# Substitutions in an antibody Fv against bacterial acylphosphatase

Target, a bacterial acylphosphatase: MRQSAGQPADAAGGGGAAGRSRTVRAVVSGRVQGVGFRYFCQQEASALGLVGSVSNLDDGTVEVLAQGPSDDVSRLIAWLYRGPRWAEVDDVLVEERAPGCLSGTTFEVAR

Starting antibody Fv: VH: QVQLVQSGAEVKKPGSSVKVSCKASGYSSTLRAVSWVRQAPGQGLEWIGGINTRKDETNYNAKFQGRVTITVDKSTTTAYMELSSLRSEDTAVYFCARPGFKDGKIAMDVWGQGTTVTVSS VL: DIQMTQSPSSLSASVGDRVTITCKASQSVINFLAWYQQKPGKAPKFLIYAASNLDSGVPDRFSGSGSGTDFTLTISSLQPEDFATYFCQQDFYDVDTFGQGTKLEIK

Computed backbone of the complex, before any changes:
């Protein structure tokens, strides 16, 4: 996990839960590779203003690292349970990470 | 060795409906997904719609939205496509196909034999 | 709506010729592009998935290439059994779209 050199998006937040930064690692299992999952995940995450990445793992799962406002991270997680048209999502295992720990400014399809 | 076997040819009057069946048999009897494609005489392939059986989600070509219903009976491993308000332009061979996930990529790797539907007055 | 345009719509060729058929998507489909062969009175036969991967049993004179919006099917040395109609198909988006087809006829 890369250290952020800049301020986390949530460093200025102080009030509502919707504004607090959240960082997660989600592992999506099922028939989730080869169905466009990474590319549609990037579209969803970018539209939500999230930073992070999505990758295919060697065991057939998809790994998502996502950071941003807590409500928007939750919306991305909800989308992960559905996935694109041909996906069959068996489970989404979500692990909380230290807020602000991702250093990027965009959401990328990683390898 | 999955096979898709479709119902027989139909002759229909304009304004009526047709329901074509597509039964999976062989190695795996579970239909995870089905697409329906038609081909008018001398014409290309036209996607009608499909169903992801596990998600119970259908997607339709907008051209057919409101006139087509795709369903699956899991107990008989049979998919159905019903097209209503038939017109002469609906005369075609109707195919079912299985979207397969070969090496983690999508392709229609098994096709039914086709069902000829003729709409004439 | 995504459109798939094949070129040419038809061509005549001789046994032994090298032929090339193109497929252009109106927006990127990445590599979610398949090719099918269809003979008269038959269901389409799947040839190529993911733009470039041959199905088992497809002769190696067939090849596919491309990504994004521009794709090519090549037959390096045409055989008598290759005279058919060829279709490209995307299924990246929530609808499937076929190209209009390319009829390959014996000259």
């Amino acid at each position: 996990m890369r250290q952020s050199a800049g301020q986390p998006a949530d460093a200025a937040g102080g009030g509502g839960a919707a504004g607090r930064s959240r960082t997660v690692r989600a592992v999506v299992s099922g028939r989730v590779q080869g169905v466009g999952f990474r590319y549609f995940c990037q579209q969803e995450a970018s539209a939500l203003g999230l930073v992070g990445s999505v990758s295919n793992l060697d065991d057939g799962t998809v790994e998502v690292l996502a950071q941003g406002p807590s409500d928007d991270v939750s919306r991305l997680i909800a989308w992960l349970y559905r996935g694109p048209r041909w996906a069959e999502v068996d489970d989404v295992l979500v692990e909380e990470r230290a807020p602000g720990c991702l250093s990027g400014t965009t959401f990328e399809v990683a390898r | 060795q999955v096979q898709l076997v479709q119902s027989g040819a139909e002759v229909k009057k304009p304004g009526s409906s047709v329901k074509v069946s597509c039964k999976a048999s062989g190695y795996s009897s579970t239909l995870r997904a089905v697409s329906w494609v038609r081909q008018a005489p001398g014409q290309g392939l036209e996607w009608i719609g499909g169903i992801n059986t596990r998600k119970d989600e259908t997607n339709y070509n907008a051209k057919f939205q409101g006139r087509v219903t795709i369903t699956v009976d899991k107990s008989t491993t049979t998919a159905y496509m019903e097209l209503s308000s038939l017109r002469s332009e609906d005369t075609a061979v109707y195919f079912c196909a299985r979207p397969g996930f070969k090496d983690g990529k999508i392709a229609m790797d098994v096709w039914g034999q086709g069902t000829t539907v003729t709409v004439s007055s | 709506d995504i459109q798939m345009t094949q070129s040419p719509s038809s061509l005549s060729a001789s046994v032994g010729d090298r032929v090339t058929i193109t497929c252009k998507a109106s927006q990127s489909v990445i590599n979610f592009l398949a090719w099918y062969q269809q003979k008269p009175g038959k269901a389409p036969k799947f040839l190529i998935y993911a733009a470039s991967n041959l199905d088992s049993g497809v002769p190696d004179r067939f090849s596919g290439s491309g990504s994004g919006t521009d794709f090519t099917l090549t037959i390096s040395s045409l055989q008598p059994e290759d005279f058919a109609t060829y279709f490209c198909q995307q299924d990246f988006y929530d609808v499937d779209t076929f190209g209009q087809g390319t009829k390959l006829e014996i000259k």

The site on the target comprises loop residues R31 and G34 to G36, helix residues Y39, F40 and R82, and the loop from G83 to E88, which includes R85 and W86.

Binder residues are labelled heavy or light; unlabelled residues belong to the target. Numbering is sequential along each chain. All structures and outcomes here are computed predictions, untested by experiment. Each trial is compared with the parent, the best design so far.

## Trial 1

Light I30, in CDR-L1, rests against Y39. What does light I30L do?

Prediction: Predicted affinity increases, and this variant becomes the parent. The leucine only grazes Y39. Elsewhere, heavy E57 meets R82 and light D91 gains a backbone hydrogen bond to W86, while heavy F101 leaves W86. These contacts do not clearly explain the gain.

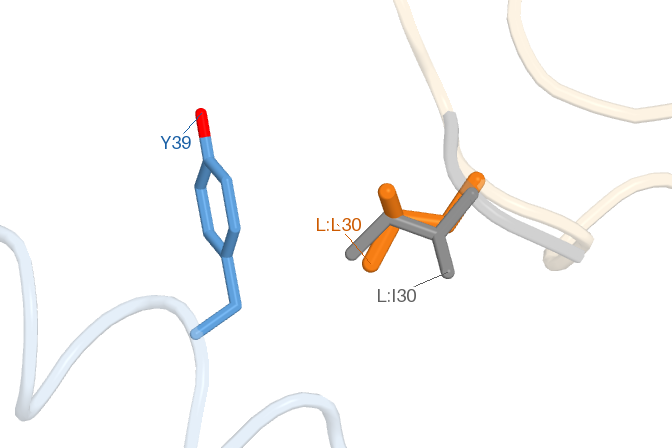
Light I30L beside Y39, with the old side chain gray, the new one orange and target residues blue. In every panel, a dashed line is a polar contact in that particular model; the text goes by what most predictions agree on, which may be fewer bonds.

## Trial 2

In CDR-L3, light D91 makes a backbone hydrogen bond to W86, and light F92 lies against Y39 and F40. How does light D91Y+F92L fare?

Prediction: The modelled interaction gets much stronger, and both substitutions carry forward. Both positions keep their partners, and light Y93 gains a hydrogen bond to Y39. Removing a charge near W86 may help, as may the room a smaller leucine leaves, but their effects cannot be separated.

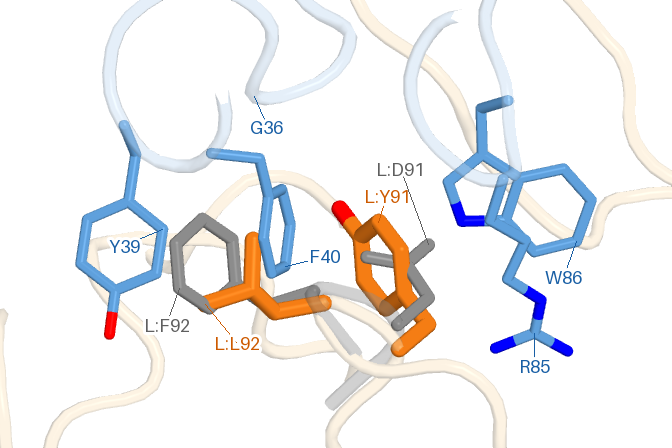
Light D91Y+F92L with G36, Y39, F40, R85 and W86.

## Trial 3

Heavy K55, in CDR-H2, hydrogen-bonds to the backbone of R82, G83 and P84. What follows from heavy K55V?

Prediction: Predicted binding is essentially unchanged, and the parent stays. Valine leans on R82, while heavy R54 trades its D90 salt bridge for hydrogen bonds to the backbone of R82 and A87. The new contacts may offset those lost.

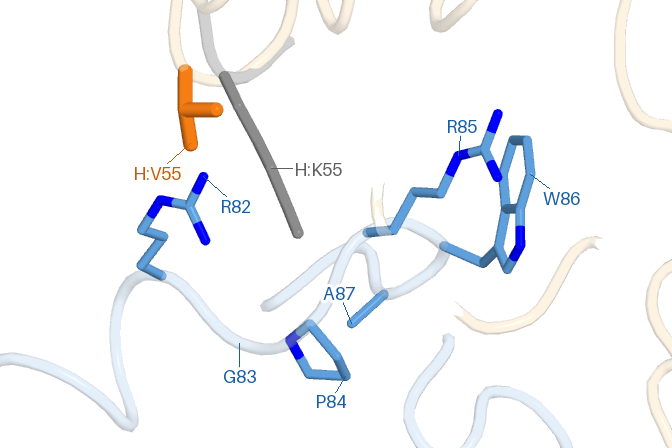
Heavy K55V beside the target stretch from R82 to A87.

## Trial 4

Heavy A33, in CDR-H1, grazes W86, and heavy F101, in CDR-H3, lies against R31. What is the effect of heavy A33I+F101D?

Prediction: The pair comes out behind in the prediction. Heavy I33 contacts W86, and heavy D101 and heavy K102 make backbone hydrogen bonds to R31. Lost nonpolar packing or crowding by isoleucine could outweigh these additions.

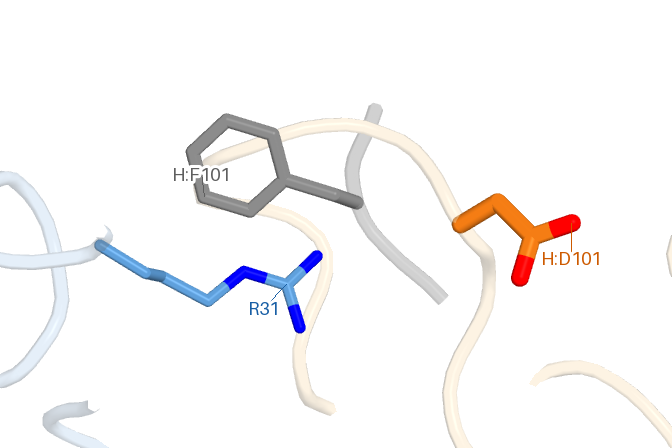
Heavy F101D near R31, with the old binder laid onto the new pose.

## Trial 5

Light L30 contacts Y39, and light D94 brushes R85. Light Y93 hydrogen-bonds to Y39, rests on F40 and makes a backbone hydrogen bond to R85. How does light L30F+Y93F+D94E compare?

Prediction: Predicted affinity decreases sharply. Light F30 still meets Y39 and light E94 lies against R85, but light F93 cannot hydrogen-bond to Y39, and light L92 loses that residue too. A looser hold on Y39 is a plausible cause.

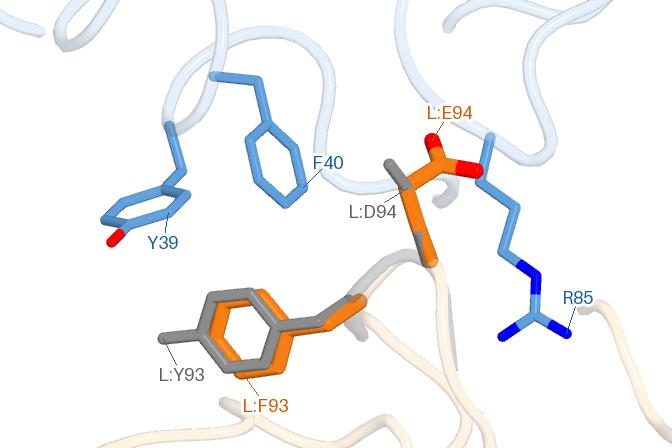
Light Y93F+D94E with Y39, F40 and R85.

## Trial 6

Light Y93 engages Y39, F40 and R85. What happens with light Y93F alone?

Prediction: The modelled interaction gets weaker. Phenylalanine keeps the F40 contact and the backbone bond to R85 but lacks the hydroxyl, suggesting that the hydrogen bond to Y39 matters. The drop is smaller than in trial 5, so the other substitutions there probably add to the cost.

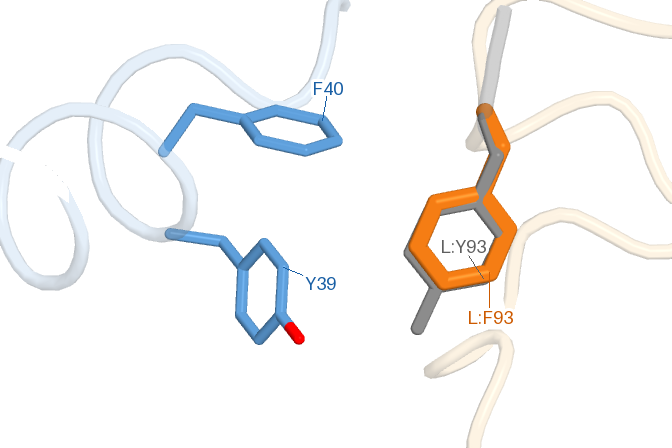
Light Y93F beside Y39 and F40.

## Trial 7

Heavy K55 bonds to the backbone from R82 to P84, heavy I106 contacts W86, and light F32 covers G34 to G36. What does heavy K55D + heavy I106V + light F32Y do?

Prediction: Predicted binding is greatly reduced. The complex cannot be placed reliably, so no contacts explain the result. An aspartate facing backbone carbonyls, less bulk against W86 or a crowded hydroxyl might each contribute.

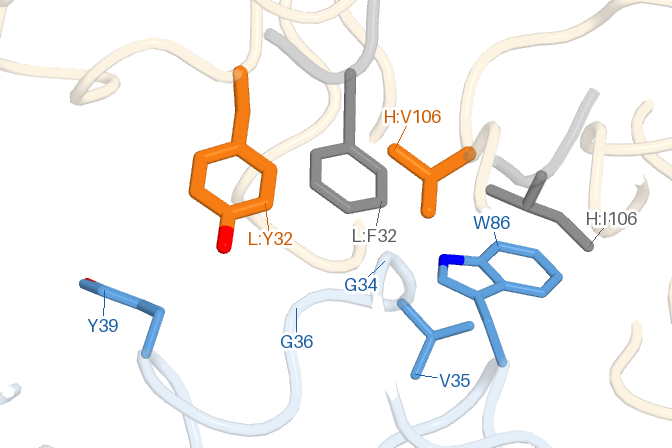
Light F32Y + heavy I106V with G34, V35, G36, Y39 and W86.

## Trial 8

Light Y93 spans Y39 and F40 and, like light V95, makes a backbone hydrogen bond to R85. How does light Y93R+V95T perform?

Prediction: It underperforms the parent in silico. Both backbone bonds persist, and arginine hydrogen-bonds to Y39, but its position no longer contacts F40. A hydrogen bond without the ring may be insufficient, although the threonine could also matter.

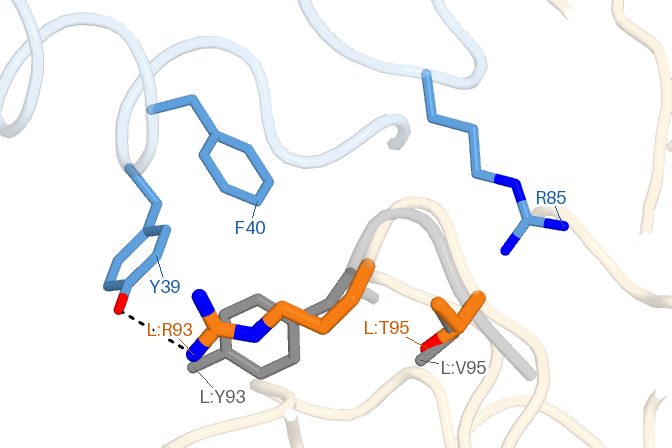
Light Y93R+V95T with Y39, F40 and R85.

## Trial 9

In CDR-H3, heavy P99 and heavy I106 both sit against W86, while light D94 skims R85. What comes of heavy P99N + heavy I106F + light D94E?

Prediction: Predicted binding is improved, and all three substitutions enter the parent. Heavy N99 stays on W86, heavy F106 reaches R31, V35 and W86, and light E94 only brushes R82 and R85. Heavy F101 and light F32 also close on W86, though CDR-H2 loses some polar contacts. Fuller aromatic packing may explain the gain, but no substitution is tested alone.

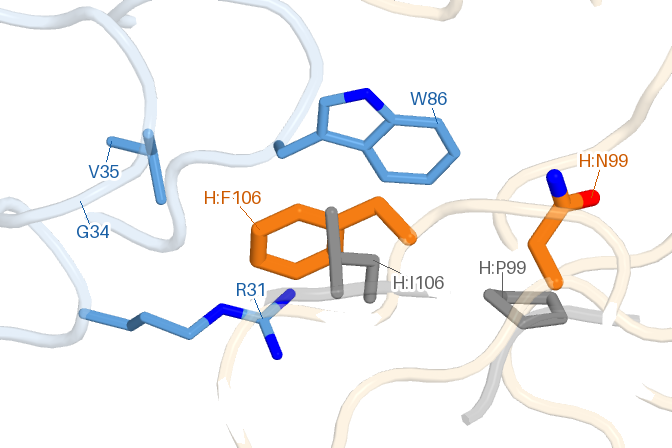
Heavy P99N+I106F with R31, G34, V35 and W86, the old binder laid onto the new pose.

## Trial 10

Heavy F106 contacts R31, V35 and W86, while light L92 and light Y93 share Y39 and F40. Where does heavy F106H + light L92F + light Y93F rank?

Prediction: This variant comes out behind in the prediction. Histidine keeps only W86. Light F92 retains both helix partners, but light F93 lacks the Y39 hydrogen bond. That loss is costly in trial 6, and the histidine's narrower contact may add to it.

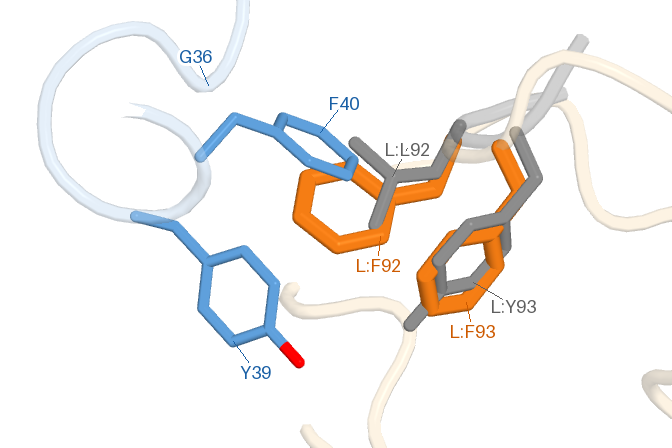
Light L92F+Y93F with G36, Y39 and F40.

## Trial 11

Heavy R54 forms a salt bridge with E88, as light D96 does with R85, and heavy F101 touches R31 and W86. What does heavy R54E + heavy F101L + light D96E do?

Prediction: Predicted affinity stays about level, and the parent is kept. Heavy E54 pairs with R31 but sits near the like-charged E88, heavy L101 keeps W86, and light E96 preserves the R85 salt bridge. Gains and losses may roughly cancel.

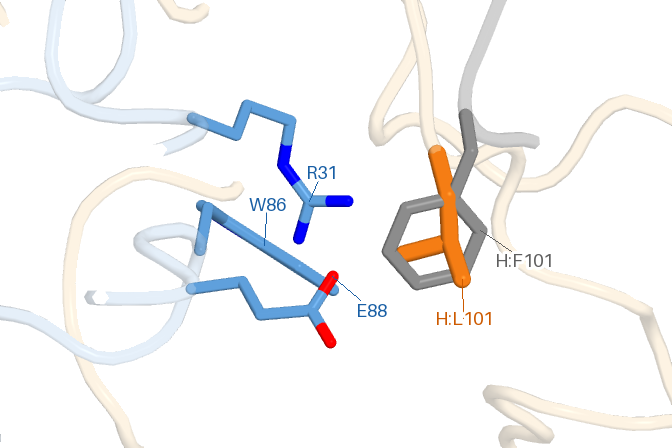
Heavy F101L with R31, W86 and E88.

## Trial 12

Heavy E57 grazes R82, heavy F106 lies across R31, V35 and W86, and light L30 meets Y39. How does heavy E57A + heavy F106G + light L30F fare?

Prediction: The modelled interaction gets much weaker. Alanine has no stable partner, glycine hardly reaches W86, and light F32 loses W86 as well. Removing the ring probably leaves a cavity. Light F30 keeps Y39 while light L92 loses it, as in trial 5, which may also contribute.

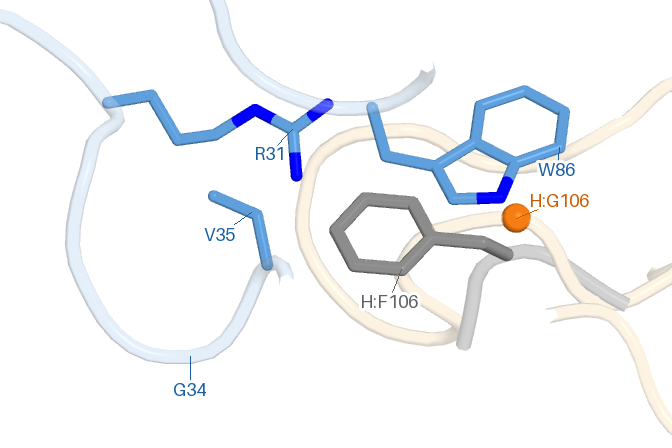
Heavy F106G with R31, G34, V35 and W86.

## Trial 13

Heavy K55 now bonds to the backbone of R82, P84, R85 and A87, and light Y93 engages Y39, F40 and R85. What follows from heavy K55N + light Y93W?

Prediction: Predicted affinity decreases. Asparagine makes no lasting contact, and heavy R54 loses its E88 salt bridge. Tryptophan covers Y39 and F40 without the Y39 hydrogen bond. Lost polar contacts on either chain could be responsible.

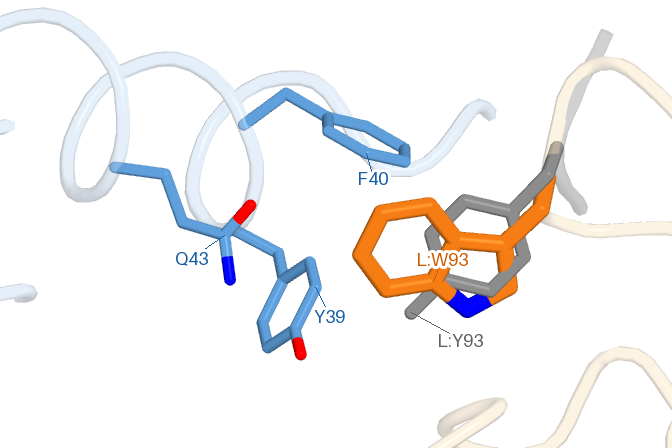
Light Y93W with Y39, F40 and Q43.

## Trial 14

Light Y93 touches Y39, F40 and R85, and light D96 pairs with the charge of R85. What is the effect of light Y93D+D96W?

Prediction: The variant falls far behind in the prediction. The pose shifts, light D93 disengages, and light W96 lies against W86 with no salt bridge to R85. Heavy N99 and heavy F101 both lose W86. Giving up the helix contacts and the charge pair together probably unsettles the interface.

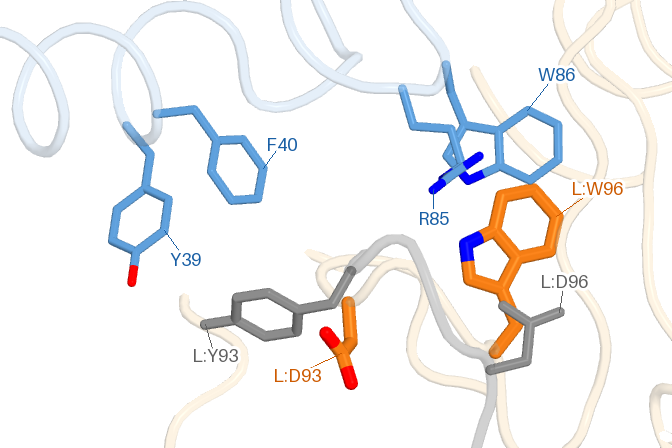
Light Y93D+D96W with Y39, F40, R85 and W86.

## Trial 15

Heavy E57 brushes R82, heavy F106 covers R31, V35 and W86, and light L92 contacts Y39 and F40. How does heavy E57D + heavy F106E + light L92V compare?

Prediction: Predicted binding is reduced. Heavy D57 finds no lasting partner. Heavy E106 keeps W86 and forms a salt bridge with R31 but loses V35. Light V92 holds only F40, and light Y93 loses its bond to Y39. The new charge pair apparently cannot make up for these losses.

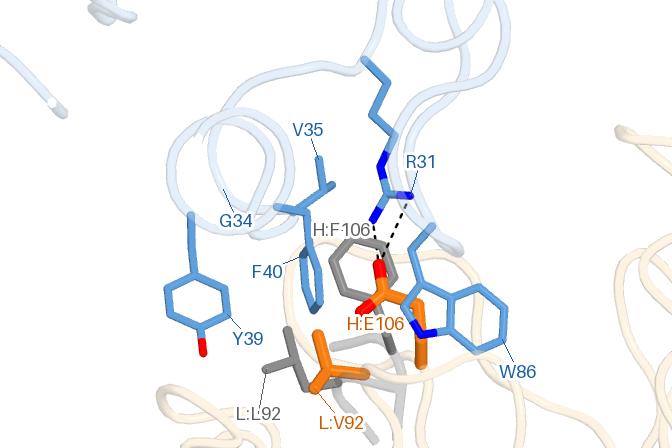
Heavy F106E + light L92V with R31, G34, V35, Y39, F40 and W86.

## Trial 16

Heavy R54 pairs with E88, heavy G104 has no consistent contact, and light E94 skims R82 and R85. What does heavy R54Y + heavy G104Q + light E94D do?

Prediction: It roughly matches the parent in silico and is not kept. Tyrosine rests on E88, glutamine reaches G34, and aspartate grazes R85. As in trial 11, the E88 salt bridge seems replaceable.

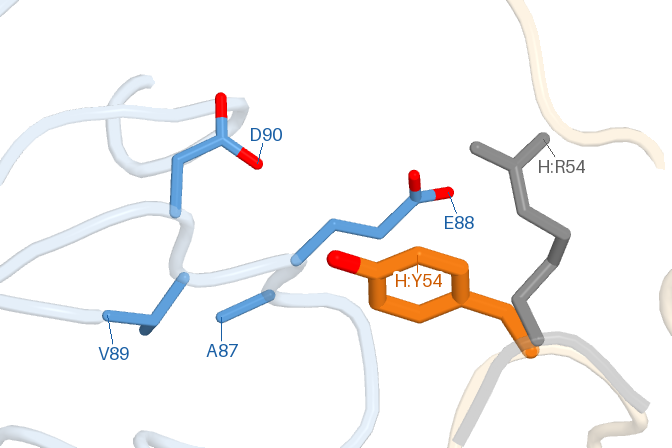
Heavy R54Y with A87, E88, V89 and D90.

## Trial 17

Light D96 forms a salt bridge with R85. What happens with light D96I?

Prediction: Predicted affinity decreases steeply, and no reliable binding geometry emerges. Isoleucine cannot balance the charge of R85. Since glutamate is tolerated in trial 11 and tryptophan accompanies a large drop in trial 14, this position probably needs an acid.

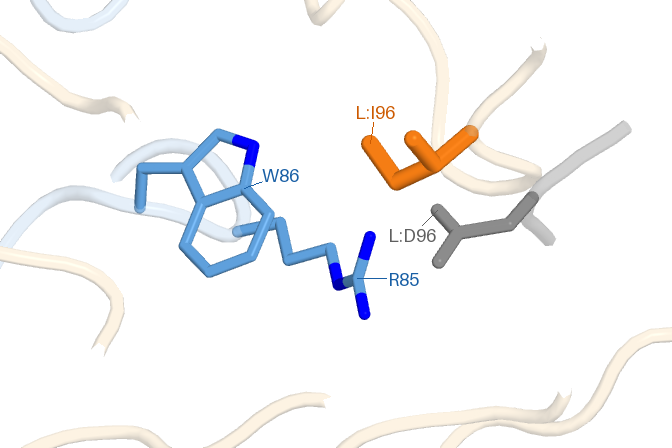
Light D96I beside R85 and W86.

## Trial 18

Heavy F106 contacts R31, V35 and W86, while light L92 and light Y93 meet Y39 and F40. How does heavy F106R + light L92H + light Y93E perform?

Prediction: It underperforms by a wide margin in silico. The pose is too uncertain to assign contacts. Arginine might repel R31, and the polar replacements may suit the aromatic helix surface poorly.

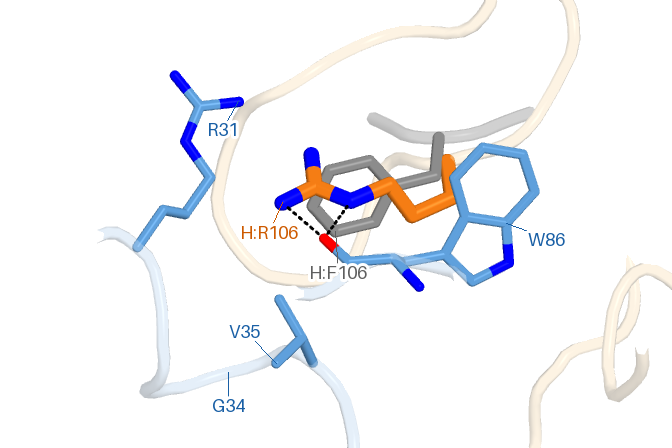
Heavy F106R with R31, G34, V35 and W86.

## The best design and what the target wants

The design from trial 9 ranks highest: VH: QVQLVQSGAEVKKPGSSVKVSCKASGYSSTLRAVSWVRQAPGQGLEWIGGINTRKDETNYNAKFQGRVTITVDKSTTTAYMELSSLRSEDTAVYFCARNGFKDGKFAMDVWGQGTTVTVSS VL: DIQMTQSPSSLSASVGDRVTITCKASQSVLNFLAWYQQKPGKAPKFLIYAASNLDSGVPDRFSGSGSGTDFTLTISSLQPEDFATYFCQQYLYEVDTFGQGTKLEIK

It carries heavy P99N+I106F and light I30L+D91Y+F92L+D94E. It comes out far ahead of the start in the prediction, with a confidently modelled interface.

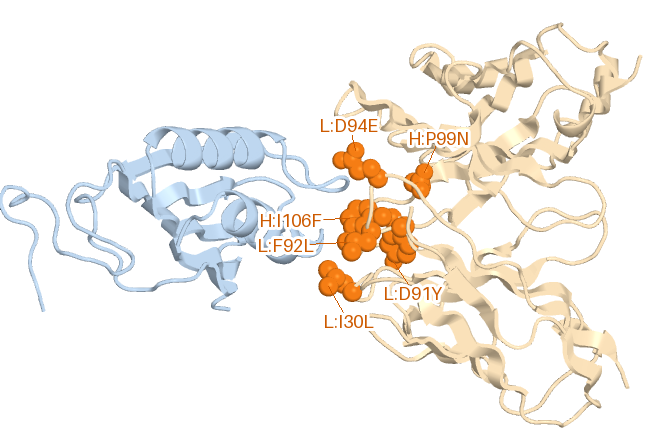
The whole final complex, with the target pale blue, the binder pale orange and side chains that differ from the start as orange spheres.

The predictions favor an acid at light 96 to pair with R85, and a tyrosine at light 93 to both hydrogen-bond to Y39 and rest on F40. Single substitutions support these choices, as well as leucine over isoleucine at light 30.

Combined substitutions give less direct support to tyrosine at light 91, leucine at light 92 against the helix, and phenylalanine at heavy 106 across R31, V35 and W86. Heavy N99, heavy F101 and light F32 complete the packing around W86. Heavy 54 and light 94 appear more permissive, and heavy 55 accepts valine.

The predictions argue against removing the charge at light 96 or replacing the tyrosine at light 93. Variants with a smaller, polar or charged side chain at heavy 106, or phenylalanine at light 30, also rank lower, though always alongside other changes.